# Mutating a nanobody against UPF0284 protein YN1551_0030

The starting design is a nanobody (VHH) modelled with all three CDR loops against its target, UPF0284 protein YN1551_0030 from Saccharolobus islandicus. Every structure and outcome here comes from computation, not measurement.

Target sequence: MIKEYYGAETFILNKDFAYILVIGTTDVSLIPGLTIAGATPELTHFTPAADAEYVLLGKCKSINTIPVSPTGIPTPALLTRASLSFINPLKIVVNAGSRILPKIPYIDLQGEPGKDIRKQALSMEKVNNIMENSIKLGEELSNEYELIMIGESIPAGTTTAMATLLALGYDAMDKVSSASPDNPKELKRKVVEEALRNLPTDSLQRLAKVSDPVLLGVAGTSLGFKGKILLAGGTQMTAAAAIINEFDKNKLKDITIGTTKWIVEDKFADMLSLAKQVGVKVLASMLDLSISAYEGIRAYEKGYVKEGVGAGGSAIMALVRGVSNNTLVRKIDELYSELVGSNNLHI

Starting design: QVQLVETGGGLVQPGGSLRLSCTASGFTFSDYAMNWVRQAPGKGLEWLSGISYSGGSTSYADSVKGRFTISRDNAKNTLYLQMNSLQPDDTAVYFCARETGYWSDYYFDYWGQGTQVTVSS

Predicted starting complex, target first:
């Protein structure tokens, strides 16, 4: 049920851990191919708050609707909540720079929402705030934990991840994933090519120009933490690992990316090439959703969504503790049924 | 290459009906949720209806609910829109569009060239 790459091992994951969910927004998410009628252009800014609320509460407080697309495809936060329900770790929400704040307790890194990377994503002041405060958080967590799992929620985070990897010198063009089964690469390429014009020579200044607050928050928390780290996410976590490696070459030996099979098997991306270039170990959950009773859940097997909010890493954590695939899918279906079957919302 | 081709538009009297078709090629049609969107003269895009990859789930904008029915035939790689009780303000170019994205940030990565529907006496 778990595939291991580049020397990754599962035996260290059966320890008590804290789950750290780093949230933020970037204006890159407002660069759509097309808008849809009847939707507000700003709904994407609510995603991190809604995901965080759903993981912690099993419901959203920041949106009037349920976190499910019009065609029935749910947030990956549902997968994360299902997996974590068998473990019940301490869950900490970290605001790195979200335009919409969640209506639950969170740690604030004193960052800002990312701006359009074609101009300047973050001020150096806010980059320094995020890095300093996330490093402190990691140091504090070291007093209580030998293991942490770090997830992310940031719309358009794969585009900023590609820009970040390229800005740090990695061969990342067209290698990041997409929520689309086919991965529409042309728009991502154009945005990133423009962002990479006139890069500063200093690494931290490059990150201020083209990254996002969540990548910085994940990297800084990791740099400060003294134990083992599971970076729970997809190709965005290769960008986080690249930032970590830029500032501490010895840190990656303690870091593993925990992801989904849909990320590592994606024919339109190359997460394993990115991980190899960066020098980070990978575990992939082989969770099989084809046995779900719900079409919206089975859509993940078609390559929709693929990863987010720590879905792969949380499934890995449940699987190493002996939770079966059937048990996970029954819980996923239970949460999905509760979410869509009892609500009063029009879809 | 991904192609979406709409047919079935034309002139119809108020109260009339039309059935639009959208033929897909260049991708595995049964893997994708599909949508209908329209653009009236001088106005922006208006989402009308969506259908899941298998056809098991559908959704409608309030403006067309009860009058329009979305369907698909995956064996024929074809999306349909049955439009009943048409009125002059339904006059628009109608597009089929392939859905992609996240639950809060879905968008349409490929569009047809559109088919004109004109409702007039």
């Amino acid at each position: 049920m778990i595939k291991e790459y580049y020397g990754a091992e599962t035996f260290i994951l059966n320890k008590d851990f804290a789950y750290i969910l780093v949230i933020g927004t970037t204006d890159v998410s407002l660069i759509p191919g097309l808008t849809i009628a009847g939707a507000t252009p700003e709904l994407t800014h609510f995603t991190p708050a809604a995901d965080a609320e759903y993981v912690l509460l099993g419901k959203c407080k920041s949106i009037n609707t349920i976190p499910v697309s019009p065609t029935g495809i749910p947030t990956p936060a549902l997968l994360t909540r299902a997996s974590l329900s068998f473990i019940n770790p301490l869950k900490i929400v970290v605001n790195a720079g979200s335009r919409i704040l969640p209506k639950i307790p969170y740690i604030d890194l004193q960052g800002e929402p990312g701006k359009d990377i074609r101009k300047q994503a973050l001020s150096m002041e806010k980059v320094n705030n995020i890095m300093e405060n996330s490093i402190k958080l990691g140091e504090e967590l070291s007093n209580e934990y030998e293991l942490i799992m770090i997830g992310e929620s940031i719309p358009a985070g794969t585009t900023t991840a590609m820009a970040t990897l390229l800005a740090l010198g990695y061969d990342a063009m067209d290698k990041v994933s997409s929520a689309s089964p086919d991965n529409p690469k042309e728009l991502k390429r154009k945005v990133v090519e423009e962002a990479l014009r006139n890069l500063p020579t200093d690494s931290l200044q490059r990150l201020a120009k083209v990254s996002d607050p969540v990548l910085l928050g994940v990297a800084g928390t990791s740099l400060g933490f003294k134990g083992k780290i599971l970076l729970a996410g997809g190709t965005q976590m290769t960008a986080a690992a690249a930032i970590i490696n830029e500032f501490d070459k010895n840190k990656l030996k303690d870091i593993t990316i925990g992801t989904t099979k849909w990320i590592v098997e994606d024919k339109f991306a190359d997460m394993l090439s990115l991980a190899k270039q960066v020098g980070v170990k990978v575990l992939a959950s082989m969770l099989d959703l084809s046995i779900s009773a719900y079409e919206g859940i089975r859509a993940y097997e078609k390559g929709y969504v693929k990863e987010g909010v720590g879905a792969g890493g949380s499934a890995i954590m449940a699987l190493v503790r002996g939770v079966s695939n059937n048990t996970l899918v029954r819980k996923i279906d239970e949460l999905y049924s509760e979410l869509v079957g009892s609500n009063n919302l029009h879809i | 290459q991904v192609q979406l081709v709409e047919t079935g538009g034309g002139l119809v009297q108020p109260g009339g009906s039309l059935r639009l078709s959208c033929t897909a090629s260049g991708f595995t049609f049964s893997d994708y949720a599909m949508n209908w969107v329209r653009q009236a003269p001088g106005k922006g895009l208006e989402w009308l209806s969506g259908i899941s990859y298998s056809g098991g789930s559908t959704s409608y904008a309030d403006s067309v609910k009860g009058r329009f029915t979305i369907s698909r035939d995956n064996a024929k790689n074809t999306l349909y829109l049955q439009m009943n009780s048409l009125q002059p303000d339904d006059t628009a170019v109608y597009f089929c569009a392939r859905e992609t994205g996240y639950w809060s940030d879905y968008y349409f990565d490929y569009w047809g060239q559109g088919t004109q529907v004109t409702v007039s006496s």

Numbering is sequential along each chain, and residues are the binder's unless marked as the target's.

In CDR1, D31 forms a salt bridge with target K302. In CDR2, S52, Y53 and S54 gather around target E295. CDR3 pairs R98 with target D182, while Y102 and W103 rest against target T47 and hydrogen-bond to target D51.

## Trial 1: T100S, G101P, Y106T

What these CDR3 mutations do to predicted binding is essentially nothing. P101 adds a backbone hydrogen bond with target V305, and T106 trades the tyrosine's packing against target I36 and P70 for bonds to target L34. Looser contact at position 100 and a lost Y32 bond to target D182 may offset this. The starting design remains the current lead.

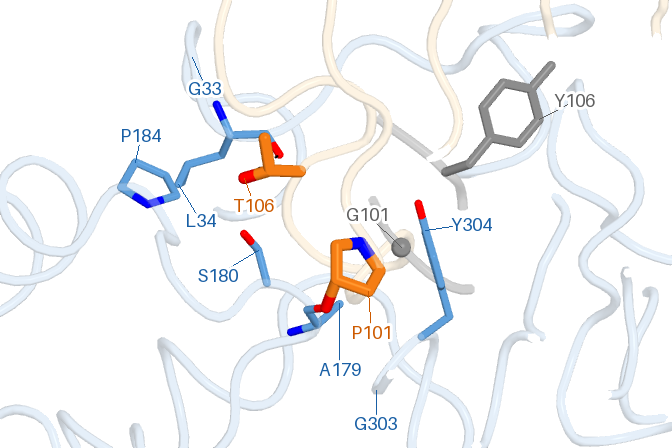
G101P and Y106T near target L34 and Y304, with the old binder overlaid on the new pose, old side chains gray, new ones orange and target residues blue. The close-ups each come from a single predicted structure, whose polar contacts are dashed; the discussion ignores those that don't recur across predictions.

## Trial 2: T100S, Y106T

Predicted affinity goes up, making this the current lead. Where threonine only packs against target S180, S100 also hydrogen-bonds to it. T106 keeps contact with target P70. Only the proline separates this variant from trial 1, so its rigidity plausibly cancels the pair's benefit.

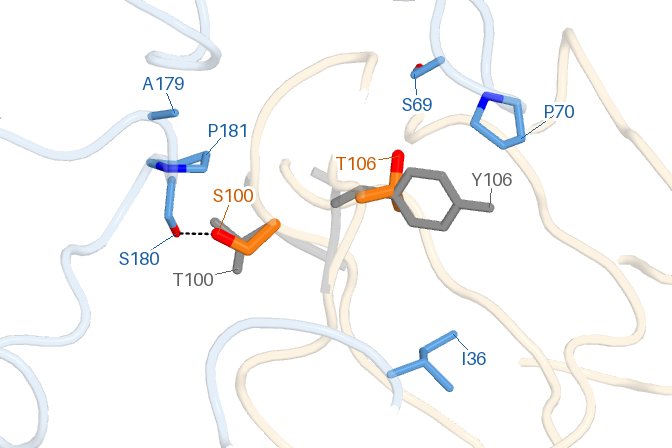
T100S and Y106T with target I36, P70 and S180.

## Trial 3: S100G, G101Y

This variant's computed affinity decreases sharply. In the current lead, S100 bonds to target S180 and G101 just grazes that loop. A bulky ring may not fit here, but the variant cannot be placed reliably enough to tell.

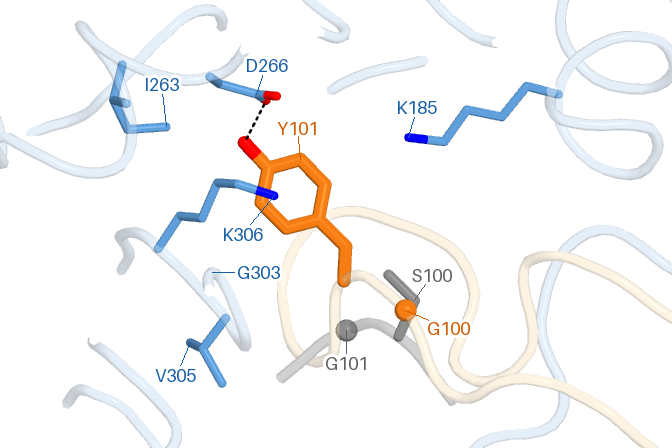
S100G and G101Y with target G303 and V305, the old binder overlaid on the new pose.

## Trial 4: S104R, T106S, Y107A

These mutations leave the modelled binder about as sticky as before. R104 swaps a hydrogen bond to target T47 for one to the target L43 backbone, and S106 bonds to the target T40 backbone. A107 gives up packing against target L34 and T35. Gains and losses appear to balance, and nothing is kept.

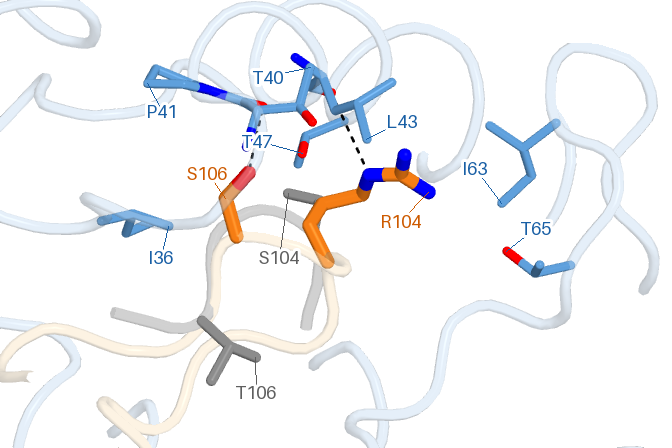
S104R and T106S with target T40, L43 and T47.

## Trial 5: S100A, S104G, Y107R

Bottom line: predicted binding is about unchanged, and the current lead stays. The pose shifts, and two serine hydrogen bonds give way to backbone bonds with target S180 and A156. R107 reaches target T40 in place of L34 and T35.

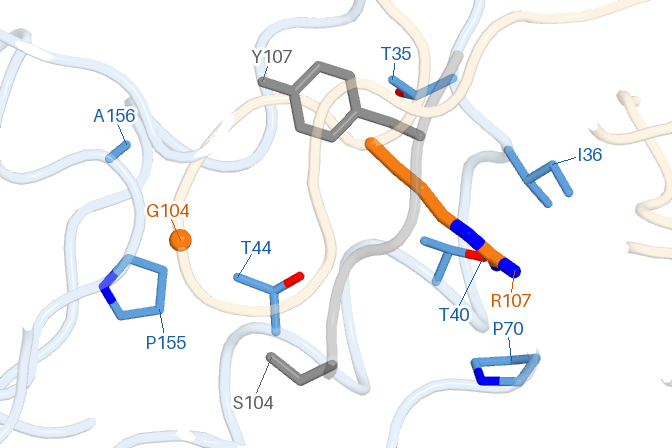
S104G and Y107R with target T40 and A156.

## Trial 6: Y102W

What Y102W does to predicted binding is reduce it. The tyrosine hydrogen-bonds to target D51 and T75, whereas the larger indole lies along target P67, V68 and S69. The pose shifts and W103 also loses target D51, so broken polar anchoring is a likely cause.

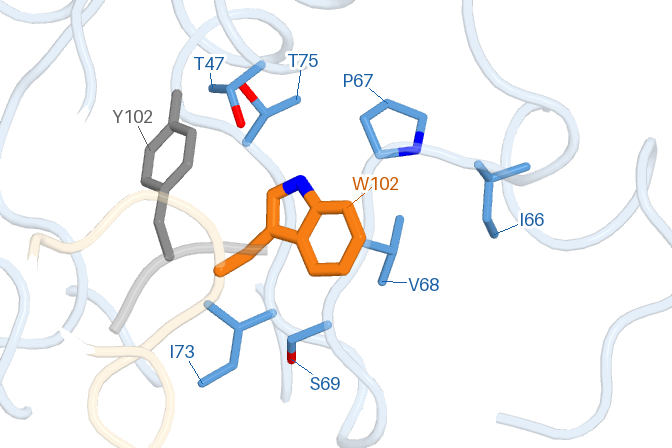
Y102W with target P67, V68, S69 and T75.

## Trial 7: S52T, S100G

Predicted affinity rises, and both mutations join the current lead. In CDR2, T52 keeps the hydrogen bond to target E295 and, with its extra methyl, adds packing. G100 holds target S180 through two backbone bonds, perhaps because glycine lets the loop approach closely. Neither mutation is tested alone.

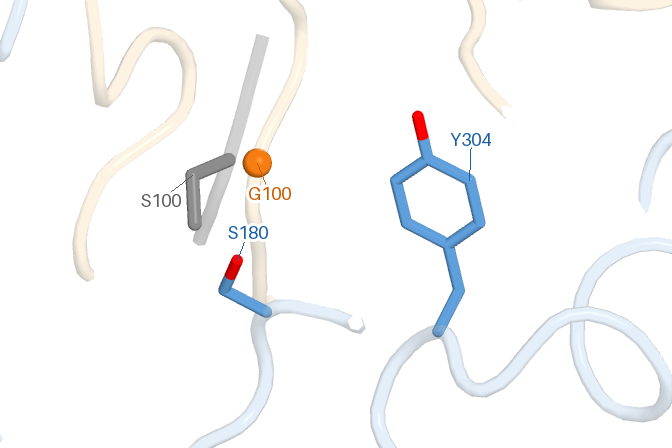
S100G with target S180 and Y304.

## Trial 8: T52S, G100S, S104R

Computed affinity for the target falls steeply. Two mutations undo the previous step, while R104 bonds to target T65 instead of T47. E99 loses its backbone bond to target Y304. Arginine is tolerated in trial 4, so it cannot simply take the blame.

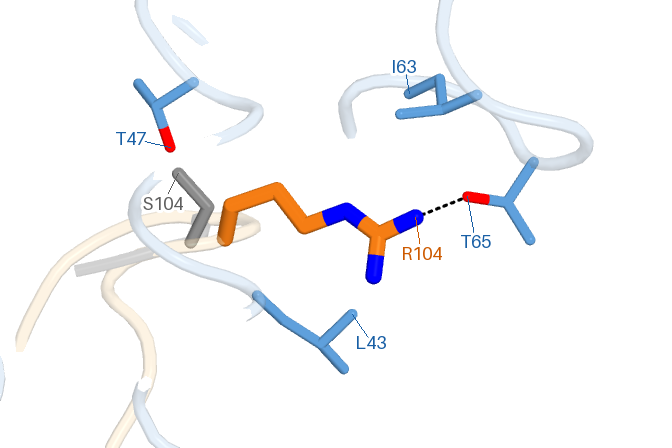
S104R with target T47 and T65.

## Trial 9: T52S, G100S, T106K

This set renders the modelled binder less sticky. The restored serines still contact target E295 and S180, and K106 leans on target T40 where threonine only skims target L34 and T35. These contacts do not explain the drop, though the reversions alone might.

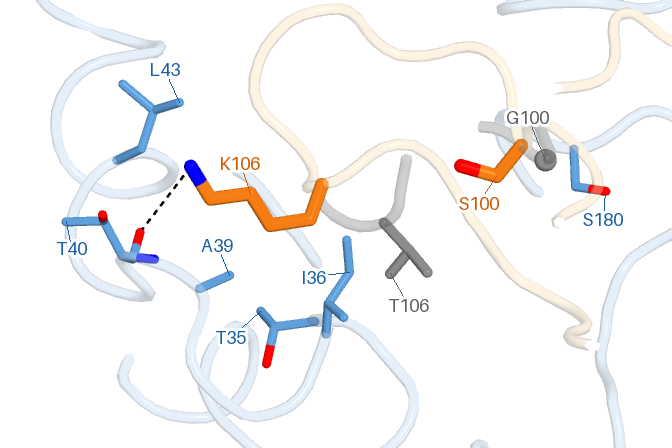
G100S and T106K with target T40 and S180, the old binder overlaid on the new pose.

## Trial 10: G101Y, Y102W, S104D

Bottom line: much poorer predicted binding. The mutations enlarge position 101 and replace side chains that hydrogen-bond to target D51 and T47. No dependable pose emerges, so the cause stays open.

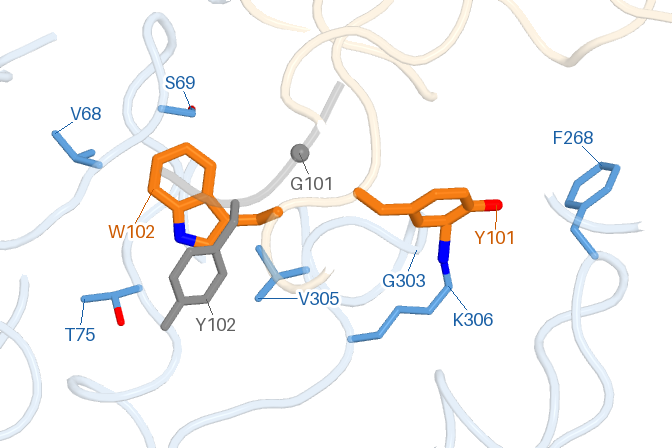
G101Y and Y102W with target V68, T75 and V305.

## Trial 11: S59Y, Y102W, S104D

The effect on predicted binding is an improvement, and all three carry forward. In CDR2, Y59 replaces a bond to the target P70 backbone with packing against target T71 and L345. W102 again lies along target P67 to S69. D104 leaves target T47 to hydrogen-bond with target A156, T158 and A179, a polar site suited to a carboxylate.

Y102W is unfavorable alone in trial 6, and with S104D and G101Y in trial 10, so its value seems to depend on its companions.

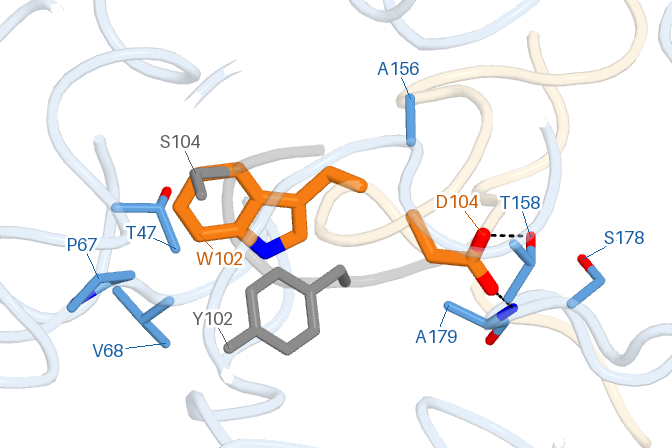
Y102W and S104D with target P67, T158 and A179.

## Trial 12: T52S, W103R, D105T

Predicted affinity goes down. R103 gives up the indole's packing against target T75 and P76 and reaches target I154 and P155 as the pose shifts. T105 loses the aspartate's salt bridge to target K188, while S52 still holds target E295. Losing the broad aromatic face may matter, but no mutation is isolated.

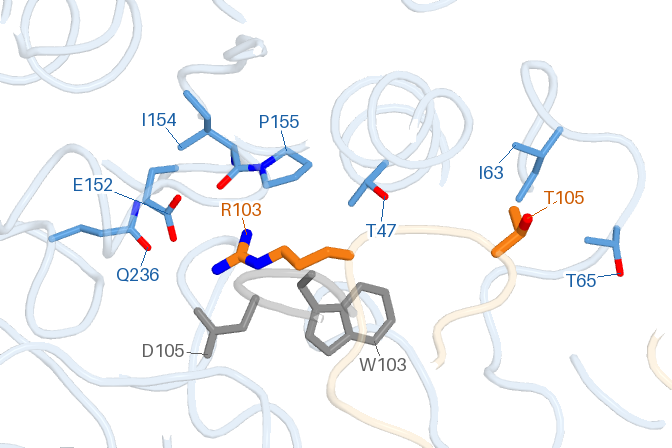
W103R and D105T with target T47, T65 and P155.

## Trial 13: T52S, G101Y, T106S

The variant's expected affinity decreases. Unlike glycine, Y101 reaches target I73 and V305 and bonds to the backbone of target P74 and T75. However, the pose shifts, S106 leaves target L34 for S178, and Y59 loses target L345. Those losses may outweigh the ring's contacts.

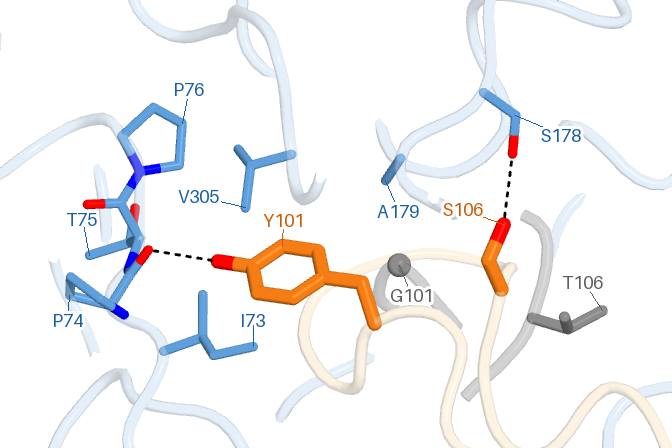
G101Y and T106S with target I73, T75 and S178.

## Trial 14: G101Y

Alone, G101Y makes the modelled binder less sticky. The ring occupies much the same site, but W102 loses target V68 and S69, and E99 loses its bond to target Y304. The tyrosine seems to gain contacts at its neighbors' expense.

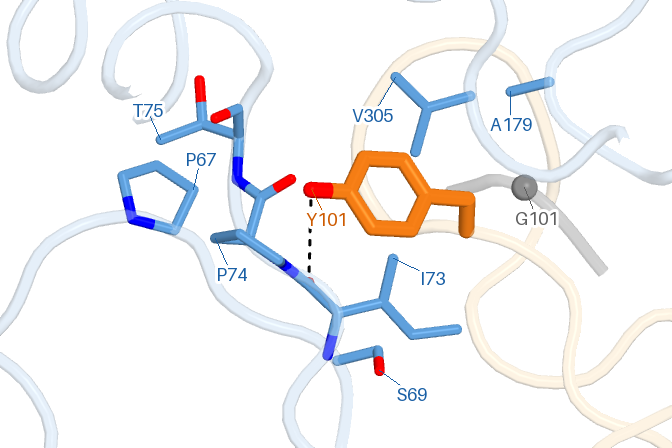
G101Y with target S69, I73, P74 and V305.

## Trial 15: G101Y, D105T, Y107L

Bottom line: improved predicted binding, and a new current lead. Y101 again bonds to the backbone of target P74 and T75. T105 exchanges the salt bridge to target K188 for packing against target P184, and the smaller L107 keeps target P70 while releasing I347.

Compared with trial 14, D105T and Y107L together turn a loss into a gain, possibly by letting the loop accommodate the ring.

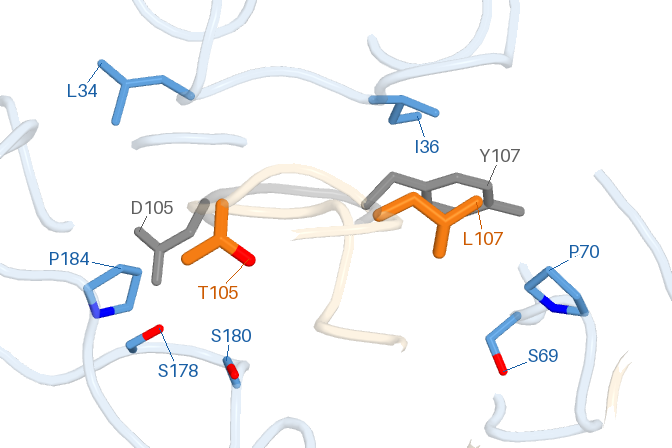
D105T and Y107L with target P70 and P184.

## Trial 16: Y59D

What Y59D does to predicted binding is cut it severely. The short, charged side chain bonds to target H346 but abandons the ring's packing against target T71 and L345. Y101 also loses its bonds to target P74 and T75, suggesting that Y59 helps seat CDR3.

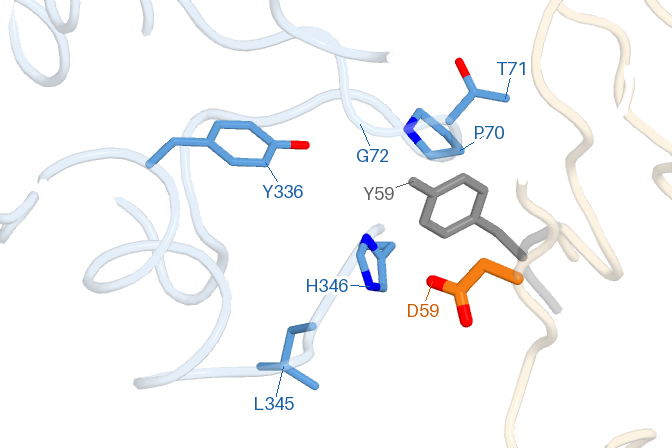
Y59D with target T71, L345 and H346.

## Trial 17: I51W

Predicted affinity drops sharply. I51, in CDR2, hardly contacts target T71, and the variant has no reliable placement. This position usually faces the nanobody core, so tryptophan may distort the loop's support.

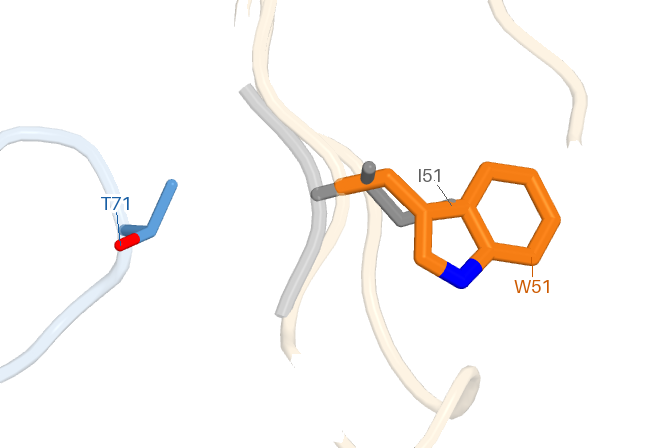
I51W with target T71.

## The resulting design

The best design comes from trial 15 and carries S52T, S59Y, T100G, G101Y, Y102W, S104D, D105T, Y106T and Y107L. Its predicted binding is far better than the starting design's, with moderate confidence in the modelled interface.

Final sequence: QVQLVETGGGLVQPGGSLRLSCTASGFTFSDYAMNWVRQAPGKGLEWLSGITYSGGSTYYADSVKGRFTISRDNAKNTLYLQMNSLQPDDTAVYFCAREGYWWDTTLFDYWGQGTQVTVSS

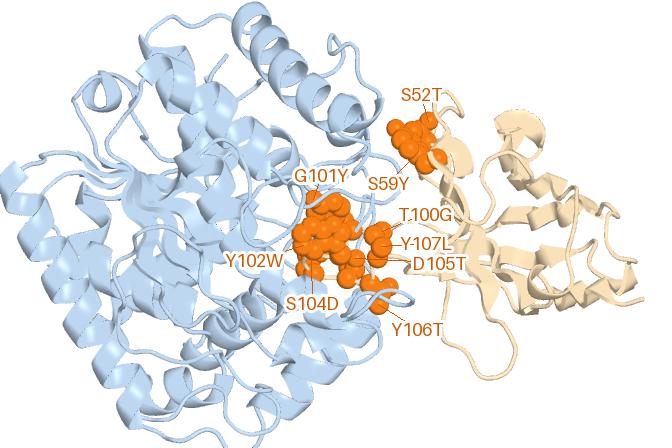
The final complex, with the target pale blue, the binder pale orange and changed side chains as orange spheres.

## What this target wants

The predictions favor keeping the polar anchors: acidic D31 against target K302, basic R98 against target D182, and small hydroxyl residues at 52 and 54 against target E295. They also favor an aromatic ring at 59, covering target T71 and L345.

In CDR3, the preferred combination has glycine at 100 followed by three aromatics: Y101 at target I73 to T75, W102 at target P67, and W103 at target T47 and V309. D104 supplies a carboxylate for target T158, S178 and K188, while compact, uncharged residues at 105 to 107 meet target P184, L34 and P70.

The predictions disfavor tryptophan at 51, aspartate at 59 and proline at 101, and less certainly arginine at 103 or restoring serine at both 52 and 100. They also argue against enlarging 101 or 102 in isolation: each mutation loses alone and appears in a better design only alongside other changes.